# Designing a minibinder for Bicaudal-D

A long, exposed helix poses an awkward chemical problem. It offers little in the way of a pocket, and its nonpolar side chains sit among charged ones that are costly to strip of water. The target here, a segment of the arthropod microtubule-associated protein Bicaudal-D, is largely helical and rich in both leucine and glutamate.

Target sequence: MESIDTLKEELERLNLELDQTSSEKNQAAQYGLVLLEEKENLQTRCEELEALYENTKHELENTREALAKFQTTHRVATASGIETEESLLSESAARETSLNSQIIELEREAKQVSPLTKDGASSILFQS

Starting binder, 88 residues long: PAIIFDPDDDDLIRVFVSAIENDKKGDPDDDGDGASIEDEKREAKELVPKLREQIEEDEEYIENLEEEIASNRRSIRDIRRRINRRRR

Modelled complex:
Amino acid sequence: MESIDTLKEELERLNLELDQTSSEKNQAAQYGLVLLEEKENLQTRCEELEALYENTKHELENTREALAKFQTTHRVATASGIETEESLLSESAARETSLNSQIIELEREAKQVSPLTKDGASSILFQS
Amino acid sequence: PAIIFDPDDDDLIRVFVSAIENDKKGDPDDDGDGASIEDEKREAKELVPKLREQIEEDEEYIENLEEEIASNRRSIRDIRRRINRRRR
Repeated sequence: MESIDTLKEELERLNLELDQTSSEKNQAAQYGLVLLEEKENLQTRCEELEALYENTKHELENTREALAKFQTTHRVATASGIETEESLLSESAARETSLNSQIIELEREAKQVSPLTKDGASSILFQS
Repeated sequence: PAIIFDPDDDDLIRVFVSAIENDKKGDPDDDGDGASIEDEKREAKELVPKLREQIEEDEEYIENLEEEIASNRRSIRDIRRRINRRRR
């Protein structure tokens, strides 16, 4: 002899279990959607970086070619040219050292100004 | 290095999400059995780790690309500096 009250309690328990299982399913699906969107955003960024990589690679190749042509053109054997070049190279090295110090200082200032801002994308855009 | 995509897993996630959105739009007469719901929960839980792994691989690939770009730019700067020293 099963009481109606016992059957009602069983139905309420089963309904609660069904609600809990359904809620867990919905939470997993929502988390999957968030992850899918994040994956799609990462794939878009990968494509942008691949294009940027190819551009910097091409620029590097062109710059290497320019160096090779410059070295071939400027192989000079005269003694007077050597002394003049040494003086100019010494002055140019000092200027490059000064410019590099200014670049390092500006980069340090930029890092101190805003490591928290999202300007990282702007910095990448500026350099591309 | 190429991004590794598994389009079958992506399609399963999109289908699963679409089914969840259709359930939300209210078929209150849909009396799915409890075993079916638990199977759907299990399937969703199995797909999430795969998606997380793909995200981690893409993040690592991005980091590698960023380092290669920075290396190229350093090389360009060095070469241009060498040329400028000789031109003066």

All structures, and the effects of every sequence change, are computed rather than measured. Each variant is made from, and compared with, the template, meaning the best design so far.

## 1. I3V and L65P

Should I worry that I3V with L65P might harm binding?

Yes, binding is predicted to worsen. Valine shortens a side chain in the binder's opening loop, and proline, which lacks a backbone amide hydrogen, may disrupt its second helix. Neither the starting template nor the variant docks reliably, so no particular contact can be blamed.

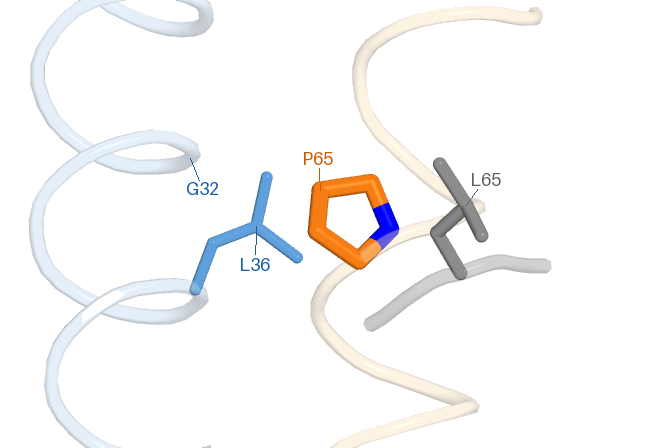
L65P near target G32 and L36, with the old binder laid onto the new pose; close-ups show the old side chain in gray, the new in orange and target residues in blue. In every panel, a dashed line is a polar contact in that particular model; the text goes by what most predictions agree on, which may be fewer bonds.

## 2. K41D and I83W

Would the K41D and I83W variant bind less well than the template?

Yes, it is expected to. In the second helix, one substitution reverses a charge and the other adds a bulky ring. The binder's placement stays uncertain, leaving the cause open.

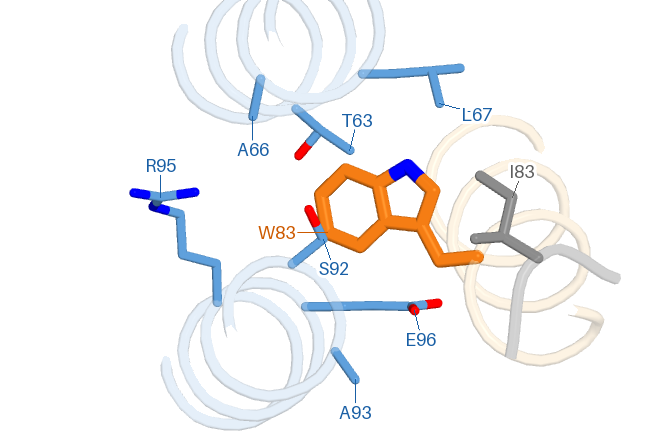
I83W with target T63, A66, L67, S92, A93, R95 and E96, the old binder laid onto the new pose.

## 3. F16R, R85Y and R88Q

Would F16R, R85Y and R88Q be worth keeping?

No, predicted binding declines. The first helix trades an aromatic ring for a charge, while the end of the second helix and the tail lose positive charges. There is no dependable interface to explain the decline.

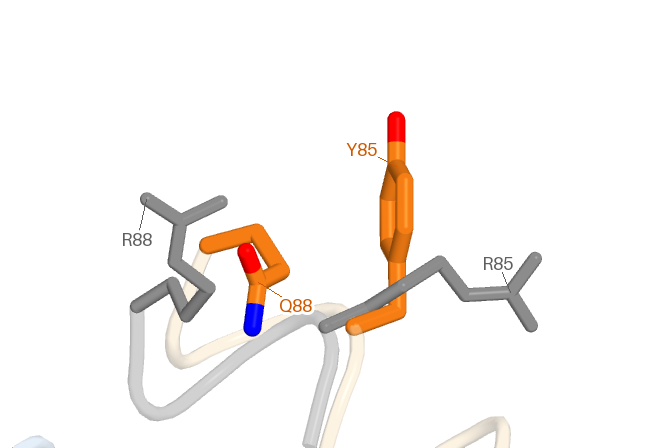
R85Y and R88Q, the old binder laid onto the new pose, with no target residue close enough to draw.

## 4. R14F and I83A

How do R14F and I83A rate as modifications?

Harmful, according to the prediction. The first helix gains a nonpolar ring in place of a charge, and the second loses most of a nonpolar side chain. The binder still finds no definite position.

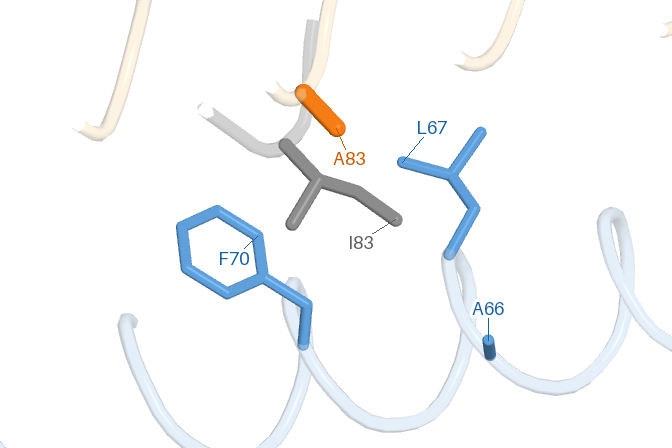
I83A with target A66, L67 and F70.

## 5. I3L, F5N and E21V

Does the I3L, F5N and E21V variant retain, exceed or fall short of the template's binding?

It is predicted to fall short. The opening loop has one side chain reshaped and another made polar, and the first helix loses an acid. Contacts remain too uncertain to supply a reason.

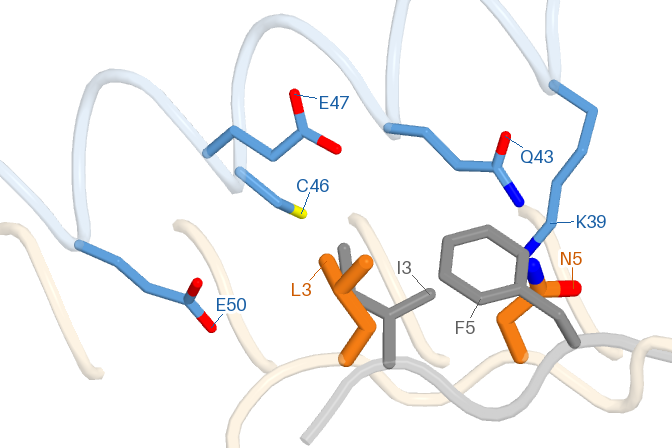
I3L and F5N with target K39, Q43, C46, E47 and E50.

## 6. E40R and L65F

Is there reason to fear for binding with E40R and L65F?

Yes, modelled binding weakens. The second helix takes on a reversed charge and a larger, more rigid side chain, without settling onto the target.

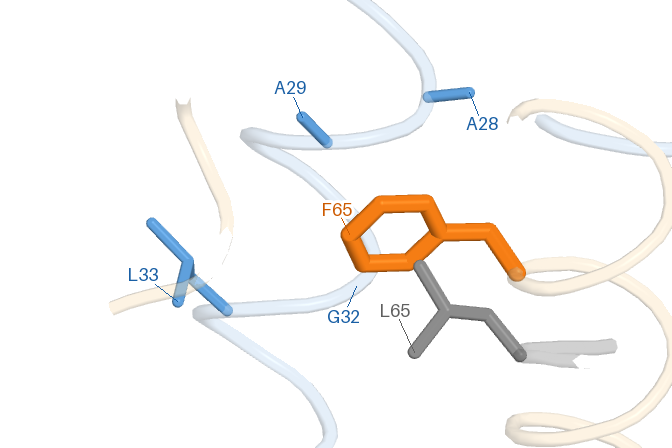
L65F with target A28, A29, G32 and L33, the old binder laid onto the new pose.

## 7. E68F and R85G

Would E68F with R85G bind less well than the template?

Yes, by prediction. Both remove charges from the second helix, and glycine may loosen its end, though no trustworthy arrangement emerges to test that idea.

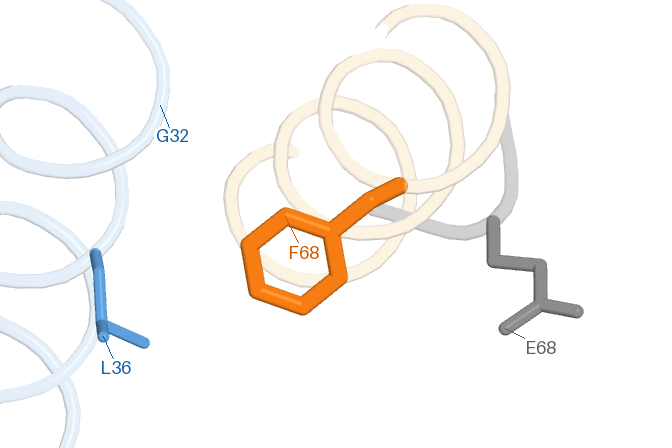
E68F with target G32 and L36, the old binder laid onto the new pose.

## 8. R52N and R88D

Are R52N and R88D worth adopting?

No, computed binding declines. Replacing arginines in the second helix and tail makes the binder more negative, which might suit an acidic target poorly. Docking is again too doubtful to tell.

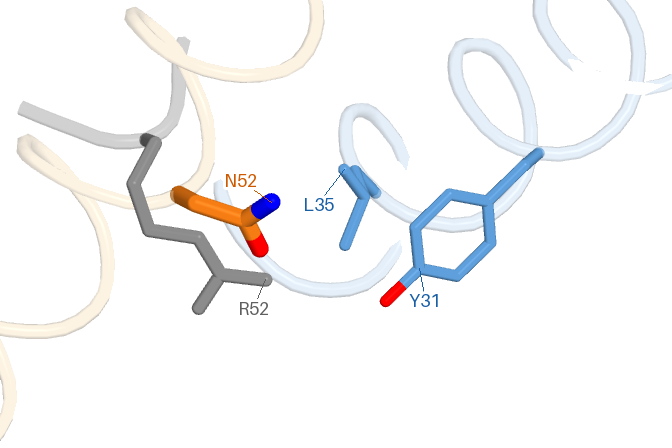
R52N with target Y31 and L35, the old binder laid onto the new pose.

## 9. A2K, I4K and D9N

How should A2K, I4K and D9N be rated?

Beneficial for predicted binding, and this variant becomes the template. The binder now takes a well-defined position. Its N9, in the first helix, hydrogen-bonds to target K39 and Q43 and rests against that lysine. In the opening loop, binder K2 only grazes target E50, and K4 has no lasting partner. Both the new amide and the more positive charge could help, but their effects cannot be separated.

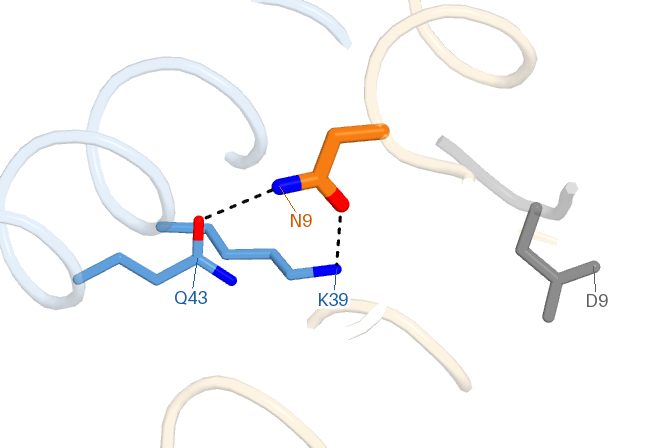
D9N with target K39 and Q43, the old binder laid onto the new pose.

## 10. L12A, L65F and R87I

Does the L12A, L65F and R87I variant match, beat or trail the template?

It is predicted to trail by a wide margin. In the template, binder L12 in the first helix lies against target L36. Along the second helix, L65 meets target L49 and Y53, and R87 meets target F70. The variant loses its defined placement altogether. Every variant replacing L65 has fared worse, suggesting that leucine fits well there, although it never changes alone.

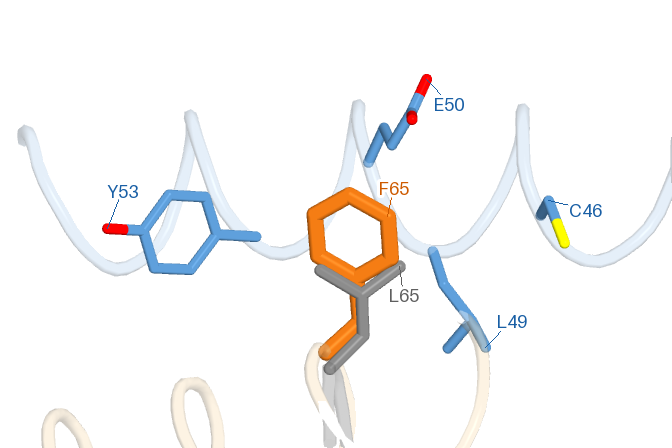
L65F with target C46, L49, E50 and Y53, the variant laid onto the earlier design's pose.

## 11. D23A and L51R

Should I be concerned about D23A with L51R?

Yes, binding is predicted to worsen sharply. Binder D23, in the first helix, hydrogen-bonds to target S22 and N26, which an alanine side chain cannot do. Binder L51, in the second, nestles against target L35 and L36, an unwelcoming place for a charge. Either substitution could explain why the variant no longer docks convincingly.

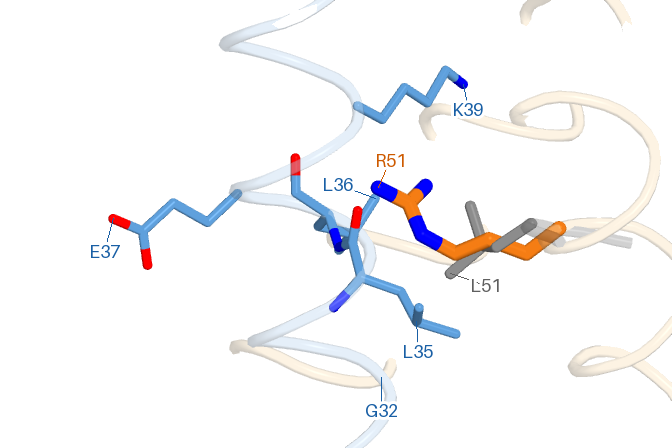
L51R with target G32, L35, L36, E37 and K39, the variant laid onto the earlier design's pose.

## 12. I3E and F5Y

Would I3E with F5Y hold the target less well than the template does?

Yes, predicted binding is weaker. In the template's opening loop, I3 touches target C46 and its backbone hydrogen-bonds to target E50, while F5 has no consistent contact. The variant's position becomes uncertain, perhaps because the new glutamate is repelled by that acidic neighbour.

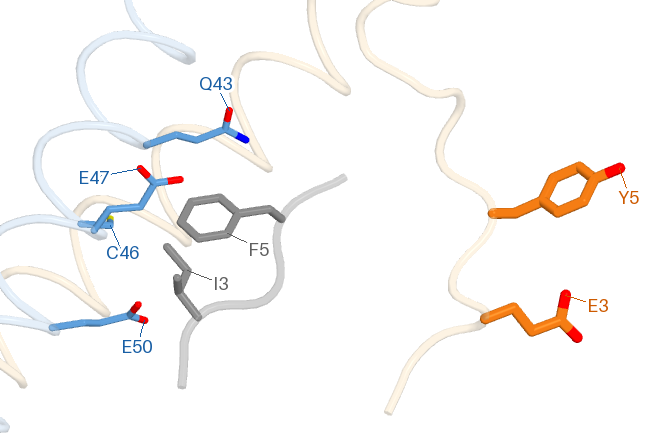
I3E and F5Y with target Q43, C46, E47 and E50, the variant laid onto the earlier design's pose.

## 13. S75E

If S75E were adopted, would it be worth keeping?

Yes, predicted binding improves, and it joins the template. Serine at this second-helix position touches target L60. The longer glutamate keeps that contact and also forms a salt bridge with target R64. The bridge appears to outweigh losses elsewhere: hydrogen bonds from the binder's I3 backbone to target E50 and from its Q54 to target K39, and packing of its I20 against target L33.

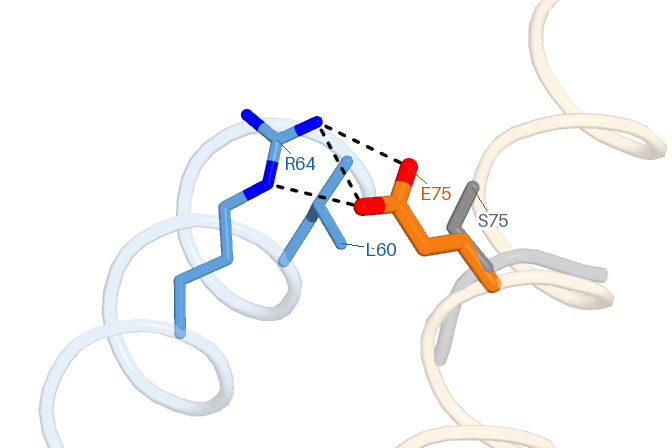
S75E with target L60 and R64.

## 14. I55L and N72Y

How do I55L and N72Y rate?

Very harmful to modelled binding. Both lie in the second helix. Leucine keeps isoleucine's contacts with target L35, E38, K39 and L42. Binder N72 hydrogen-bonds to target T56 and lies against T56 and L60. Tyrosine keeps that packing and extends it to target Y53 and K57, but hydrogen-bonds to Y53 instead, as binder E68 now does too.

The contacts do not readily explain so large a drop. The lost bond to target T56 or a poorer fit of either side chain may matter.

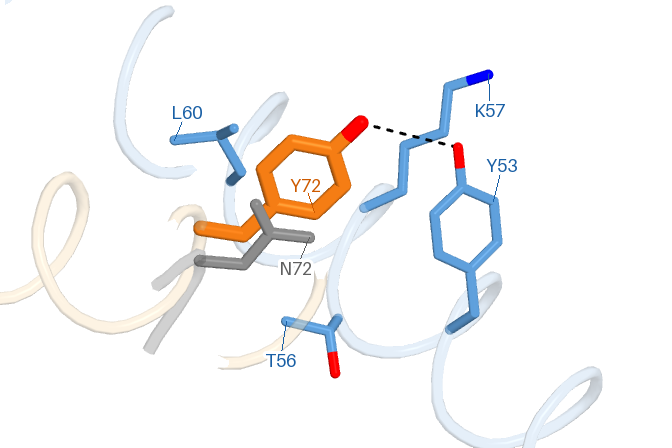
N72Y with target Y53, T56, K57 and L60.

## 15. D58L and R85L

Does D58L with R85L retain, exceed or fall short of the template's binding?

It is predicted to exceed it, and both second-helix substitutions carry forward. Binder D58 forms a salt bridge with target K39 and touches L42, whereas leucine lies across target K39, L42 and Q43. The lysine pairs with binder D10 instead, so the variant plausibly gains nonpolar packing without stranding a charge.

The first helix also changes its grip: binder D10 and R14 meet target L36, L12 leaves it, and F16 leaves target G32 and L33. Binder R85 has no stable contact and its replacement only brushes target L89 and S92, making D58L the likelier, though unproven, contributor.

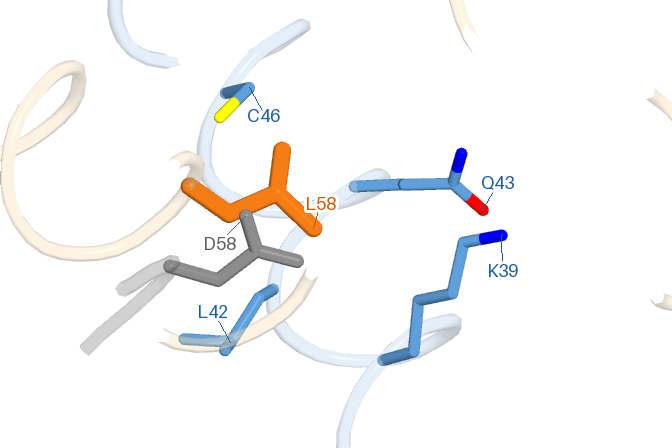
D58L with target K39, L42, Q43 and C46.

## 16. L51Q, E68D and I69V

Should I worry about combining L51Q, E68D and I69V?

Yes, binding is expected to worsen. In the second helix, L51 covers target G32, L35 and L36, but polar glutamine keeps only L35. I69V loses target L49 while retaining L52 and Y53, and E68D stays against target Y53.

Elsewhere, binder E38 gains a hydrogen bond to target T21, while binder F5 and I20 lose target K39 and A29, respectively. Thinner nonpolar packing is a reasonable explanation.

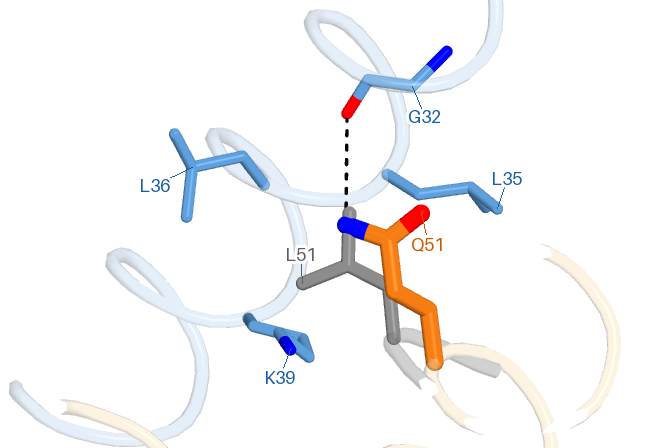
L51Q with target G32, L35, L36 and K39.

## 17. E38Y, E66Q and I83L

Would the E38Y, E66Q and I83L variant bind less well?

No, it is predicted to bind about as well, and the template stays. Within the second helix, E38Y gives up only a faint touch on target T21, and I83L preserves packing against target L67 and F70. E66Q keeps target L49 but loses a salt bridge to R45.

Binder K41 also loses its bridge to target E24, and binder I69 and I76 leave target L49 and T63, respectively. These interactions may be dispensable, unless something offsets their loss.

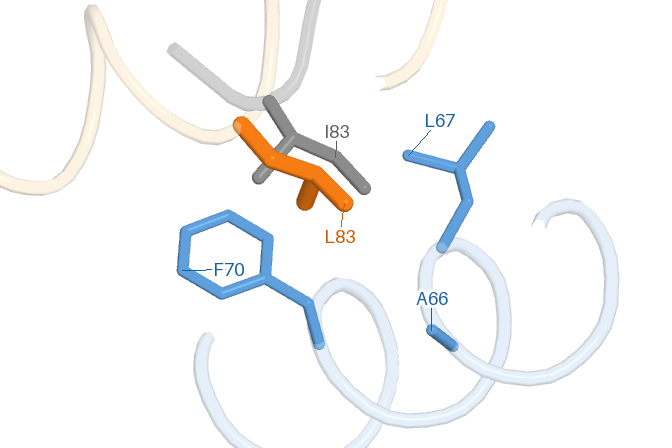
I83L with target A66, L67 and F70.

## 18. P28D and Q54D

Would P28D and Q54D be worth keeping?

Yes, computed binding improves, and both are kept. In the current template, Q54 of the second helix again hydrogen-bonds to target K39 and rests against it. Aspartate stays in contact and makes a salt bridge. Binder position 28, in a loop, has no steady partner before or after, so the bridge is the more evident explanation, though it is not tested alone.

Binder I13 also gains target G32 and L33, and the K2 backbone hydrogen-bonds to target E50. Binder F16 and I20 leave target K25, and F16 also leaves target A29.

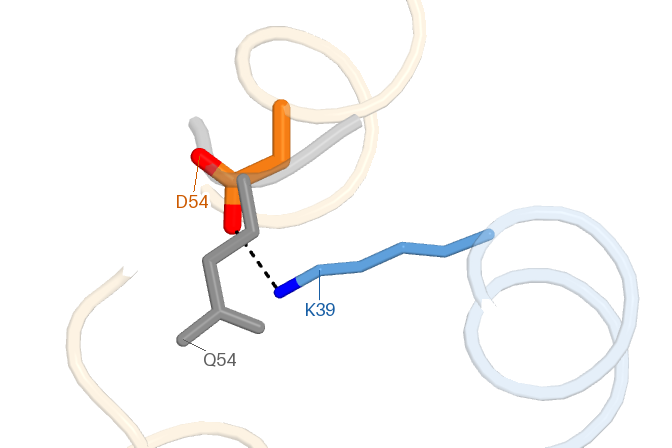
Q54D with target K39.

## The resulting design

Variant 18 is the best overall and is predicted to bind far better than the start, with a well-defined interface. It carries A2K, I4K, D9N, P28D, Q54D, D58L, S75E and R85L.

Final sequence: PKIKFDPDNDDLIRVFVSAIENDKKGDDDDDGDGASIEDEKREAKELVPKLREDIEELEEYIENLEEEIASNRREIRDIRRRINLRRR

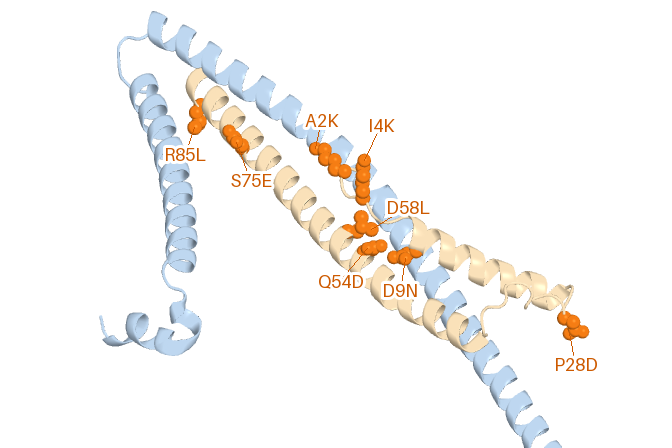
The whole final complex, with the target pale blue, the binder pale orange and side chains that differ from the start as orange spheres.

## What does this target want from a binder?

The predictions favor a long, mostly aliphatic stripe on the binder's second helix. Its L51, I55, L58, I62, L65, I69, I76, I79 and I83 follow the target from G32 to F70, and leucine also appears acceptable at position 83. From the first helix, I13 and V17 add packing around target L33. Several of these positions are never varied, so their roles rest on the modelled structure alone.

Beside that stripe, the predictions favor acids facing the target's basic residues: binder D10 and D54 at target K39, and binder E75 at target R64, the only gain traced to a single substitution. Salt bridges are not equally valuable, since the favored design has leucine at binder position 58, and a variant lacking the bridge from position 66 holds level.

The predictions argue against polar or charged side chains at binder position 51, proline or phenylalanine at 65, very large or very small residues at 83, and tyrosine in place of the compact, hydrogen-bonding N72. Each of these warnings comes from combined substitutions, but together they suggest that a side chain's fit matters more than how much of the target it touches.